User: The target is the NPH3 domain of the Arabidopsis thaliana BTB/POZ domain-containing protein At3g49900.

Target sequence: LPAGDFNVVADAVQQRFPRHDLLYRIVDAYVKEHDGEMTEEEKVQICNSIDCDKLSPPLLLHAVQNPKMPLRFIVRAMLQEQLN

Starting minibinder: SKAAELIAIKKEFIAELEKFEKLSGGELAEDMKEIRKKVKKIPDDTDNPAEGIKEVRKLIKEIISIL

Folding the sequences together gives this model.
Amino acid sequence: LPAGDFNVVADAVQQRFPRHDLLYRIVDAYVKEHDGEMTEEEKVQICNSIDCDKLSPPLLLHAVQNPKMPLRFIVRAMLQEQLN
Amino acid sequence: SKAAELIAIKKEFIAELEKFEKLSGGELAEDMKEIRKKVKKIPDDTDNPAEGIKEVRKLIKEIISIL
Repeated sequence: LPAGDFNVVADAVQQRFPRHDLLYRIVDAYVKEHDGEMTEEEKVQICNSIDCDKLSPPLLLHAVQNPKMPLRFIVRAMLQEQLN
Repeated sequence: SKAAELIAIKKEFIAELEKFEKLSGGELAEDMKEIRKKVKKIPDDTDNPAEGIKEVRKLIKEIISIL
């Protein structure tokens, strides 16, 4: 599935669900599967649909430690952890 | 105490911003630096530390929004 089509689906999920745990798991799997195939900008775009304040504590901690995610996302997760 | 809490959250946030400024570079680092300056202007010895904490949390949300 091309990243652009994935982003359309992810944006729709962002607006409809109060928790983003499933969205995070799907994005994580997608980025992991396509790691050699994605630009850094594509990774940033796909992660923009994830709202870190909608992640459960275990998944927020996972996000903070996830080396495959773009730096911007990891920083957002770290700062959200400080808010919690 | 709320005063101790304010000092701690300011110190932690400033340290994290300095770390990310070094990793980020460019315009993003400059935006983080401006917010770090605003955090430093919140006095540690304020008569109303609860309001200081709210202001720090607002600035944290501001950084999250530009990332």

Expert: The structures and binding outcomes discussed here are computed predictions, not measurements.

User: What do F20Y, I60R and L67W do to the binder?

Expert: They are predicted to weaken binding. They add bulk or charge at three hydrophobic positions, but neither this design nor the start docks reliably, so contacts cannot explain the loss.

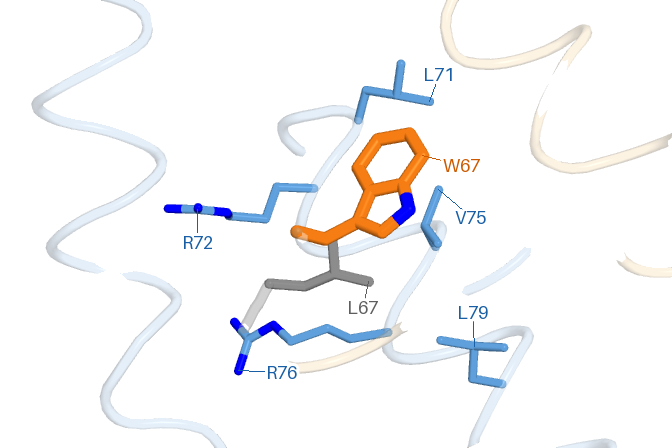
L67W near target L71, R72, V75, R76 and L79, with the old side chain gray, the new one orange and target residues blue. These views use one predicted model apiece and draw its polar contacts as dashes; a bond that most other predictions lack is treated as absent in the text.

User: What about F20Y with M32A and I60G?

Expert: This design is expected to be a weaker binder than the start. Its placement is also uncertain, though trimming two hydrophobic side chains could loosen the helical bundle.

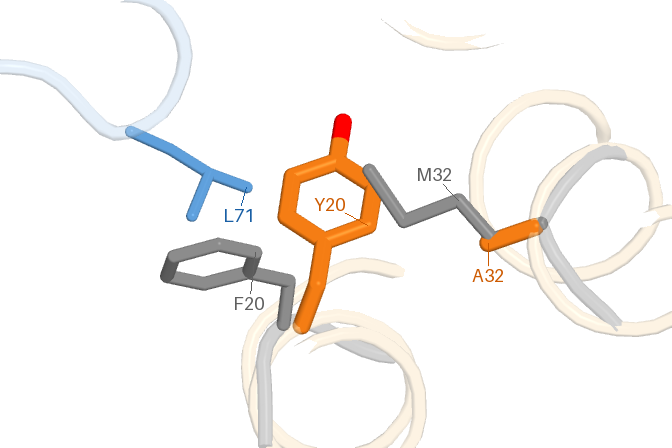
F20Y and M32A near target L71, with the old binder overlaid on the new pose.

User: And F20A with R57K?

Expert: The pair is predicted to weaken binding. Helix 1 loses a ring and helix 3 keeps its charge, but there is no dependable interface to interpret.

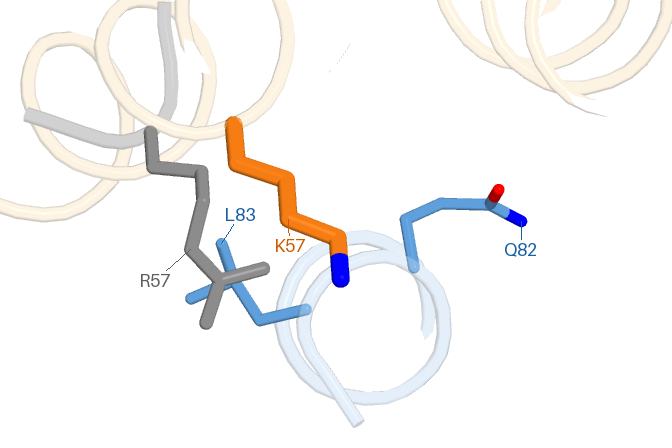
R57K near target Q82 and L83.

User: How do E16L, F20T and I63Y fare?

Expert: A weaker binder is expected, so the start remains the best design so far. With docking still unresolved, the cause is unclear.

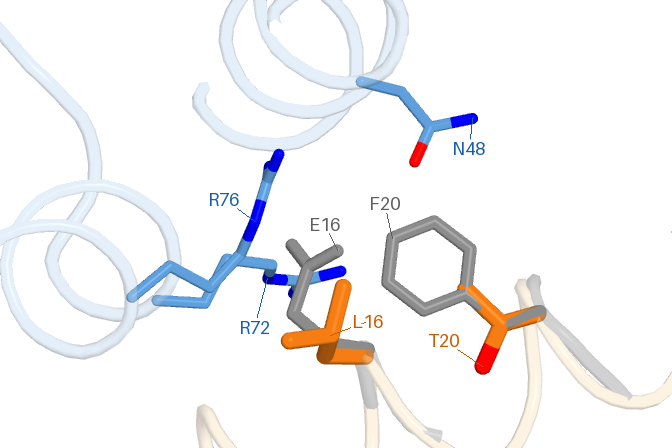
E16L and F20T near target N48, R72 and R76, with the old binder overlaid on the new pose.

User: What about F20V with I60F?

Expert: These changes are predicted to strengthen binding greatly, and both carry forward. The binder now settles against a target helix, with V20 in helix 1 on target V75 and M78, and F60 in helix 3 on target L79 and Q82. Matching hydrophobic surfaces probably helps, though neither change can be credited alone.

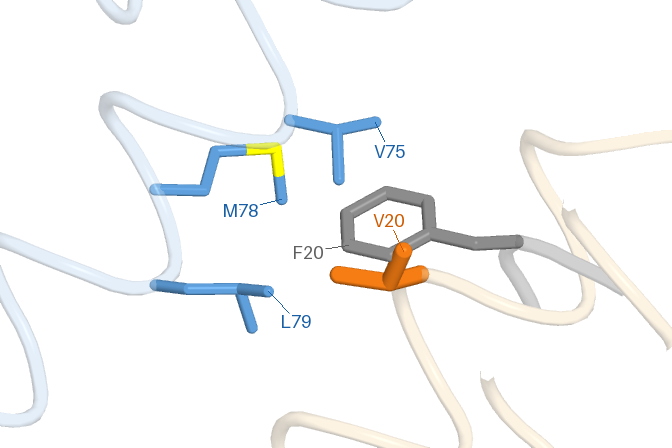
F20V near target V75, M78 and L79.

User: From there, what do E16K, F60I and I63A do?

Expert: They are expected to give a stronger binder, now the best design so far. Where E16 rests against target Q82, K16 hydrogen-bonds to it and lies along target M78 and L79, plausibly suiting lysine's polar tip and long carbon chain. The restored I60 keeps the ring's partners and adds target L83. Position 63 only grazes target L79 either way.

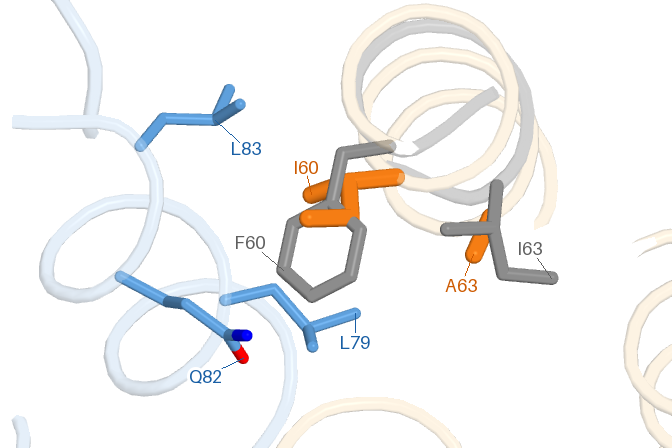
F60I and I63A near target L79, Q82 and L83.

User: What happens with D31E, G52A and I64K?

Expert: Predicted binding is about the same, so they are not kept. K64 retains I64's contact with target L79, reaches target R76 and hydrogen-bonds to target Q80, but binder L67 loses its backbone bond to R76. Positions 31 and 52 make no lasting contact.

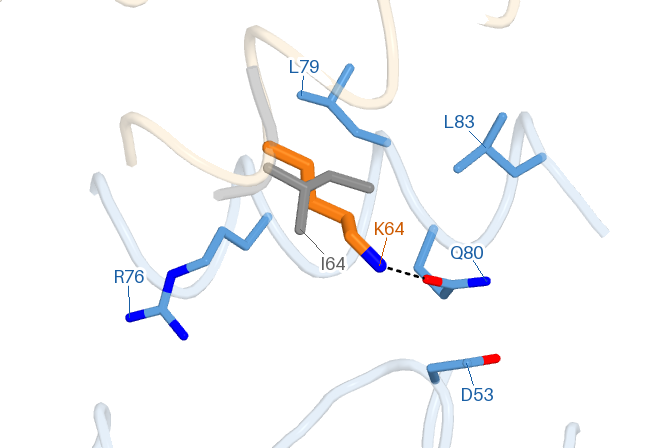
I64K near target R76, L79, Q80 and L83.

User: And I9T, F13N and L23W?

Expert: This design is expected to be a much weaker binder. Beforehand, I9 makes a backbone hydrogen bond to target Q82, F13 meets target L79 and L23 meets target L71. Afterwards the binder has no reliable placement, perhaps through lost hydrophobic surface or crowding by tryptophan.

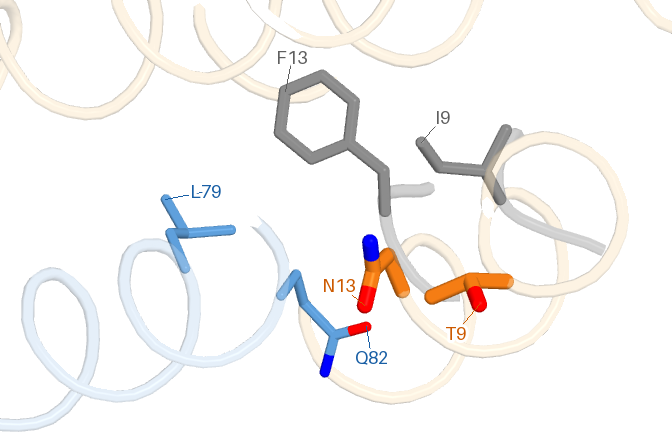
F13N and I9T near target L79 and Q82.

User: What about I66E and L67E, at the binder's tail?

Expert: They are predicted to weaken binding sharply. Position 66 loses its backbone hydrogen bond to target R72. E67 forms a salt bridge with target R76 but gives up leucine's packing against target V75, suggesting that charge pairing cannot replace the hydrophobic tail's fit.

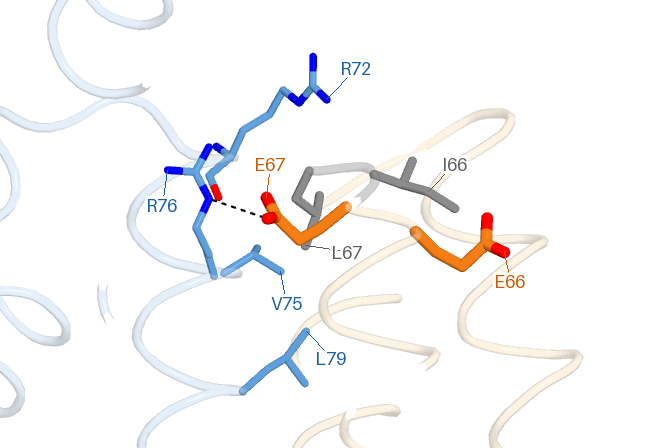
L67E and I66E near target R72, V75, R76 and L79.

User: How do I9L, A29K and I60M compare?

Expert: Expected binding hardly moves, and none is kept. M60 holds target Q82 and L83 but loses target L79. Position 9 now only brushes Q82, while binder E12 gains a hydrogen bond there, possibly compensating. Position 29 stays off the interface.

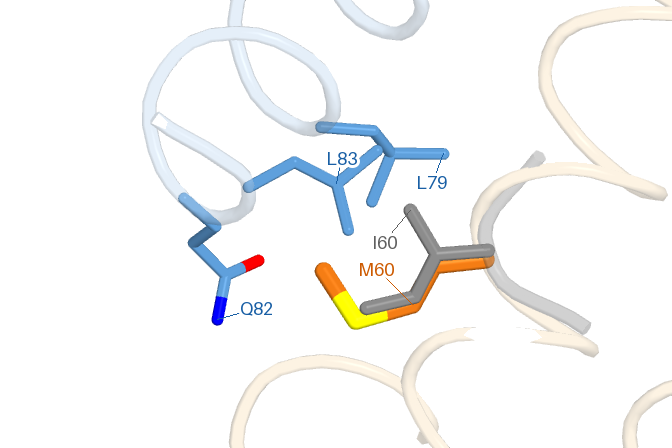
I60M near target L79, Q82 and L83.

User: And F13T, V20N and I66D?

Expert: Binding is predicted to stay about level, so the best design so far stands. N20 touches target V75 as valine does, T13 largely lets go of target L79, and D66 loses the backbone bond to target R72. New contacts, including binder L28 on target L71, may offset this.

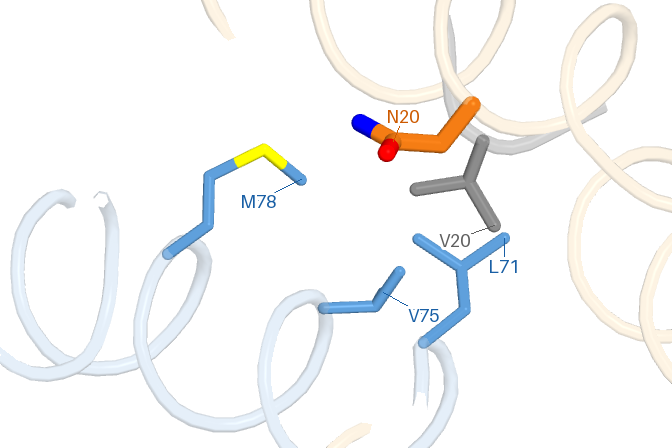
V20N near target L71, V75 and M78, with the old binder overlaid on the new pose.

User: What do I9S, K19I and S24L do?

Expert: They are predicted to strengthen binding, and all three carry forward. Neither K19 nor S24 holds a steady contact, whereas I19 sits against target L71 and V75, and L24 against target L71 and R72. The likely benefit is a longer hydrophobic face on helix 1. S9 keeps the backbone bond to target Q82.

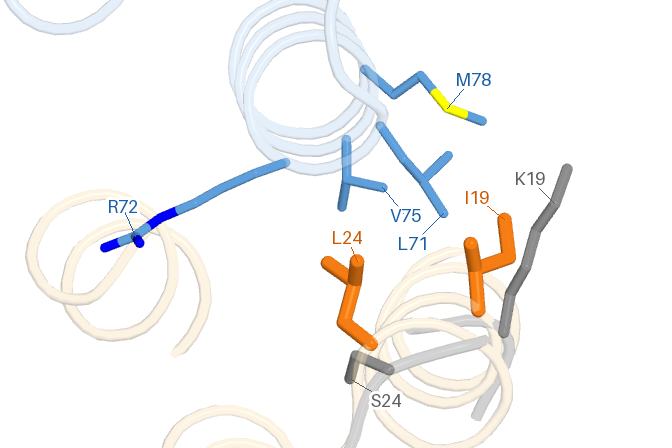
K19I and S24L near target L71, R72, V75 and M78.

User: On that design, what about S9L and I64K?

Expert: The result is expected to be a weaker binder. L9 keeps the backbone bond, and K64 adds target L83 and a hydrogen bond to target Q80. However, binder I19 slips off target V75, and lysine's charge near target R76 may be unfavorable.

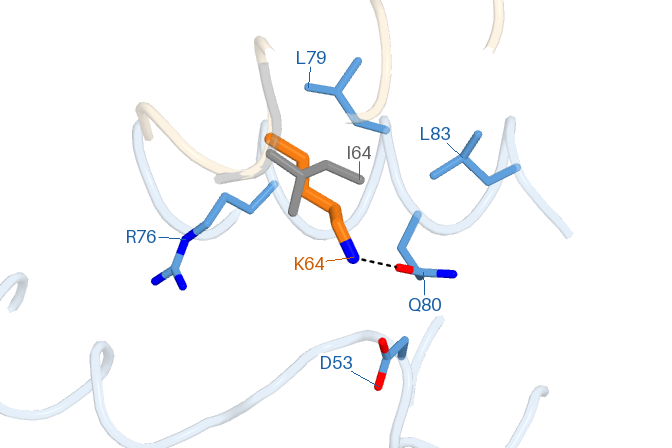
I64K near target R76, L79, Q80 and L83.

User: And S9Y, K16L and I64M?

Expert: A much weaker binder is expected. Y9 bonds to the backbone of target Q82, but L16 loses lysine's hydrogen bond to that residue and its contact with target L79. M64 leaves target R76, and binder F13 and I19 lose their packing, suggesting that helix 1 sits less well.

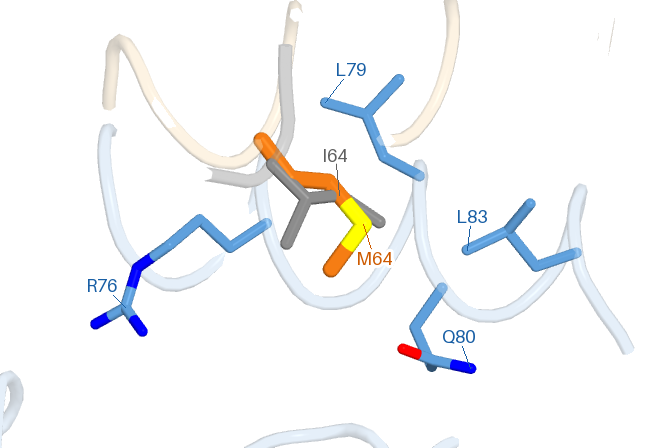
I64M near target R76, L79, Q80 and L83.

User: What if S9Y comes with R57I and K61M?

Expert: That combination is predicted to weaken binding. Y9 engages target Q82 more than serine does, and positions 57 and 61 still touch target L83, but isoleucine cannot make arginine's hydrogen bond to the L83 backbone. Binder I19 also loses target L71 and V75, which may contribute.

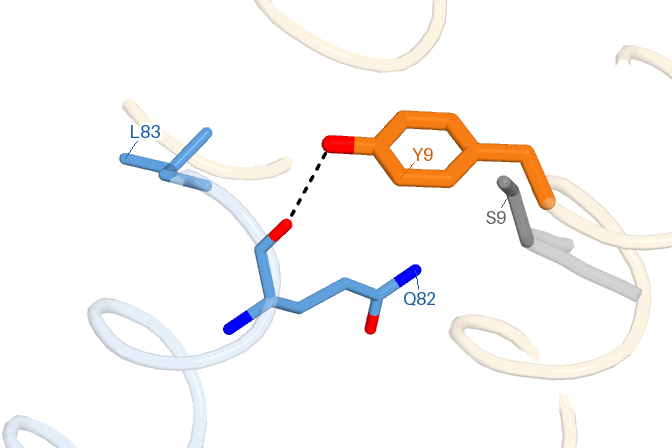
S9Y near target Q82 and L83.

User: How about L23K and L67Q?

Expert: This design is expected to be a weaker binder. K23 still meets target L71, and Q67 keeps most of leucine's contacts, but polar groups probably suit that oily surface less. Again, binder I19 comes away from target L71 and V75.

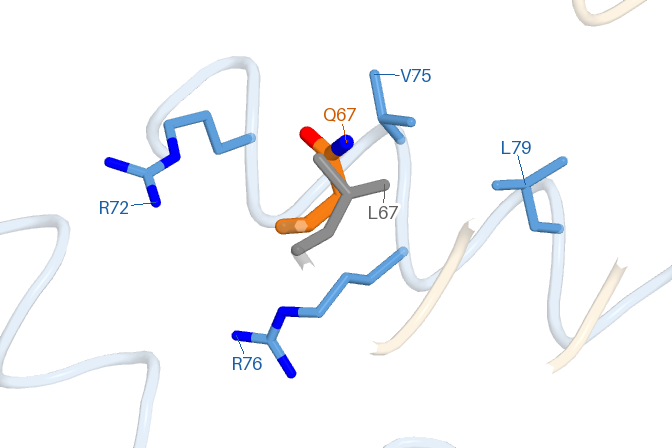
L67Q near target R72, V75, R76 and L79.

User: What do V20A, I64K and I66L do?

Expert: They leave predicted binding essentially unchanged and are not kept. A20 still reaches target V75. K64 trades packing against target R76 and Q80 for a hydrogen bond to Q80, L66 loses the bond to target R72, and binder I19 disengages. New contacts around target Q82 may compensate.

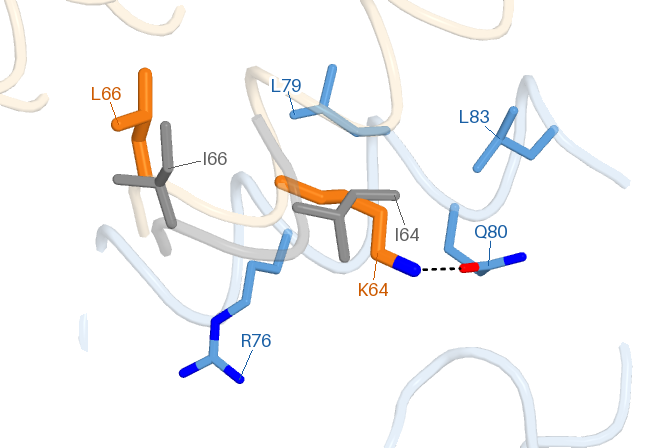
I64K and I66L near target R76, L79, Q80 and L83.

User: And E12Y, I60Q and I64N?

Expert: These are predicted to weaken binding greatly. E12 only skims target Q82, but the two isoleucines together cover target R76, L79, Q80, Q82 and L83. The new design has no dependable docking, plausibly because polar amides strip helix 3 of its hydrophobic grip.

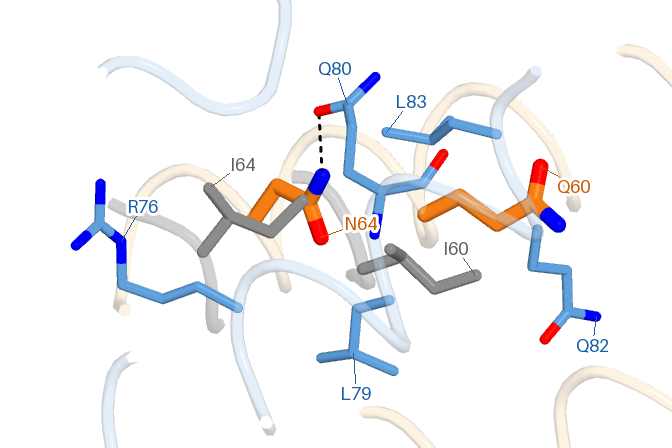
I64N and I60Q near target R76, L79, Q80, Q82 and L83.

User: Which design is best overall?

Expert: The one carrying I9S, E16K, K19I, F20V, S24L and I63A. It has a confidently modelled interface and is expected to be a much stronger binder than the start.

Its sequence: SKAAELIASKKEFIAKLEIVEKLLGGELAEDMKEIRKKVKKIPDDTDNPAEGIKEVRKLIKEAISIL

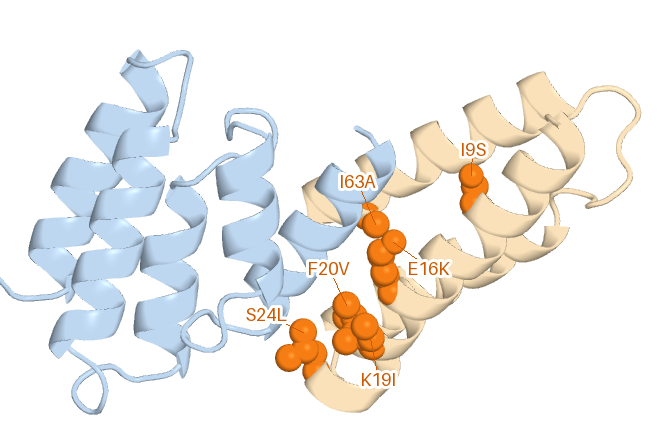
The final complex, with the target pale blue, the binder pale orange and side chains that differ from the start as orange spheres.

User: What does this target want from a binder?

Expert: The predictions favor hydrophobic cover along target L71, V75, L79 and L83. Binder F13, I19, V20, L23 and L24 supply it from helix 1, I60 and I64 from helix 3, and L67 from the tail. Position 20 suits a compact side chain, though shrinking it does not always help.

They also favor hydrogen bonds around that strip: binder K16 and the backbone at position 9 to target Q82, binder R57 to the backbone of target L83, and the tail's backbone to target R72.

Because the changes come in groups, the cautions are inferences. The predictions disfavor glutamates at 66 and 67 together, polar residues at both 60 and 64 or both 23 and 67, and hydrophobic replacements for K16 or R57. Lysine at 64 adds a hydrogen bond, yet no design carrying it improves predicted binding.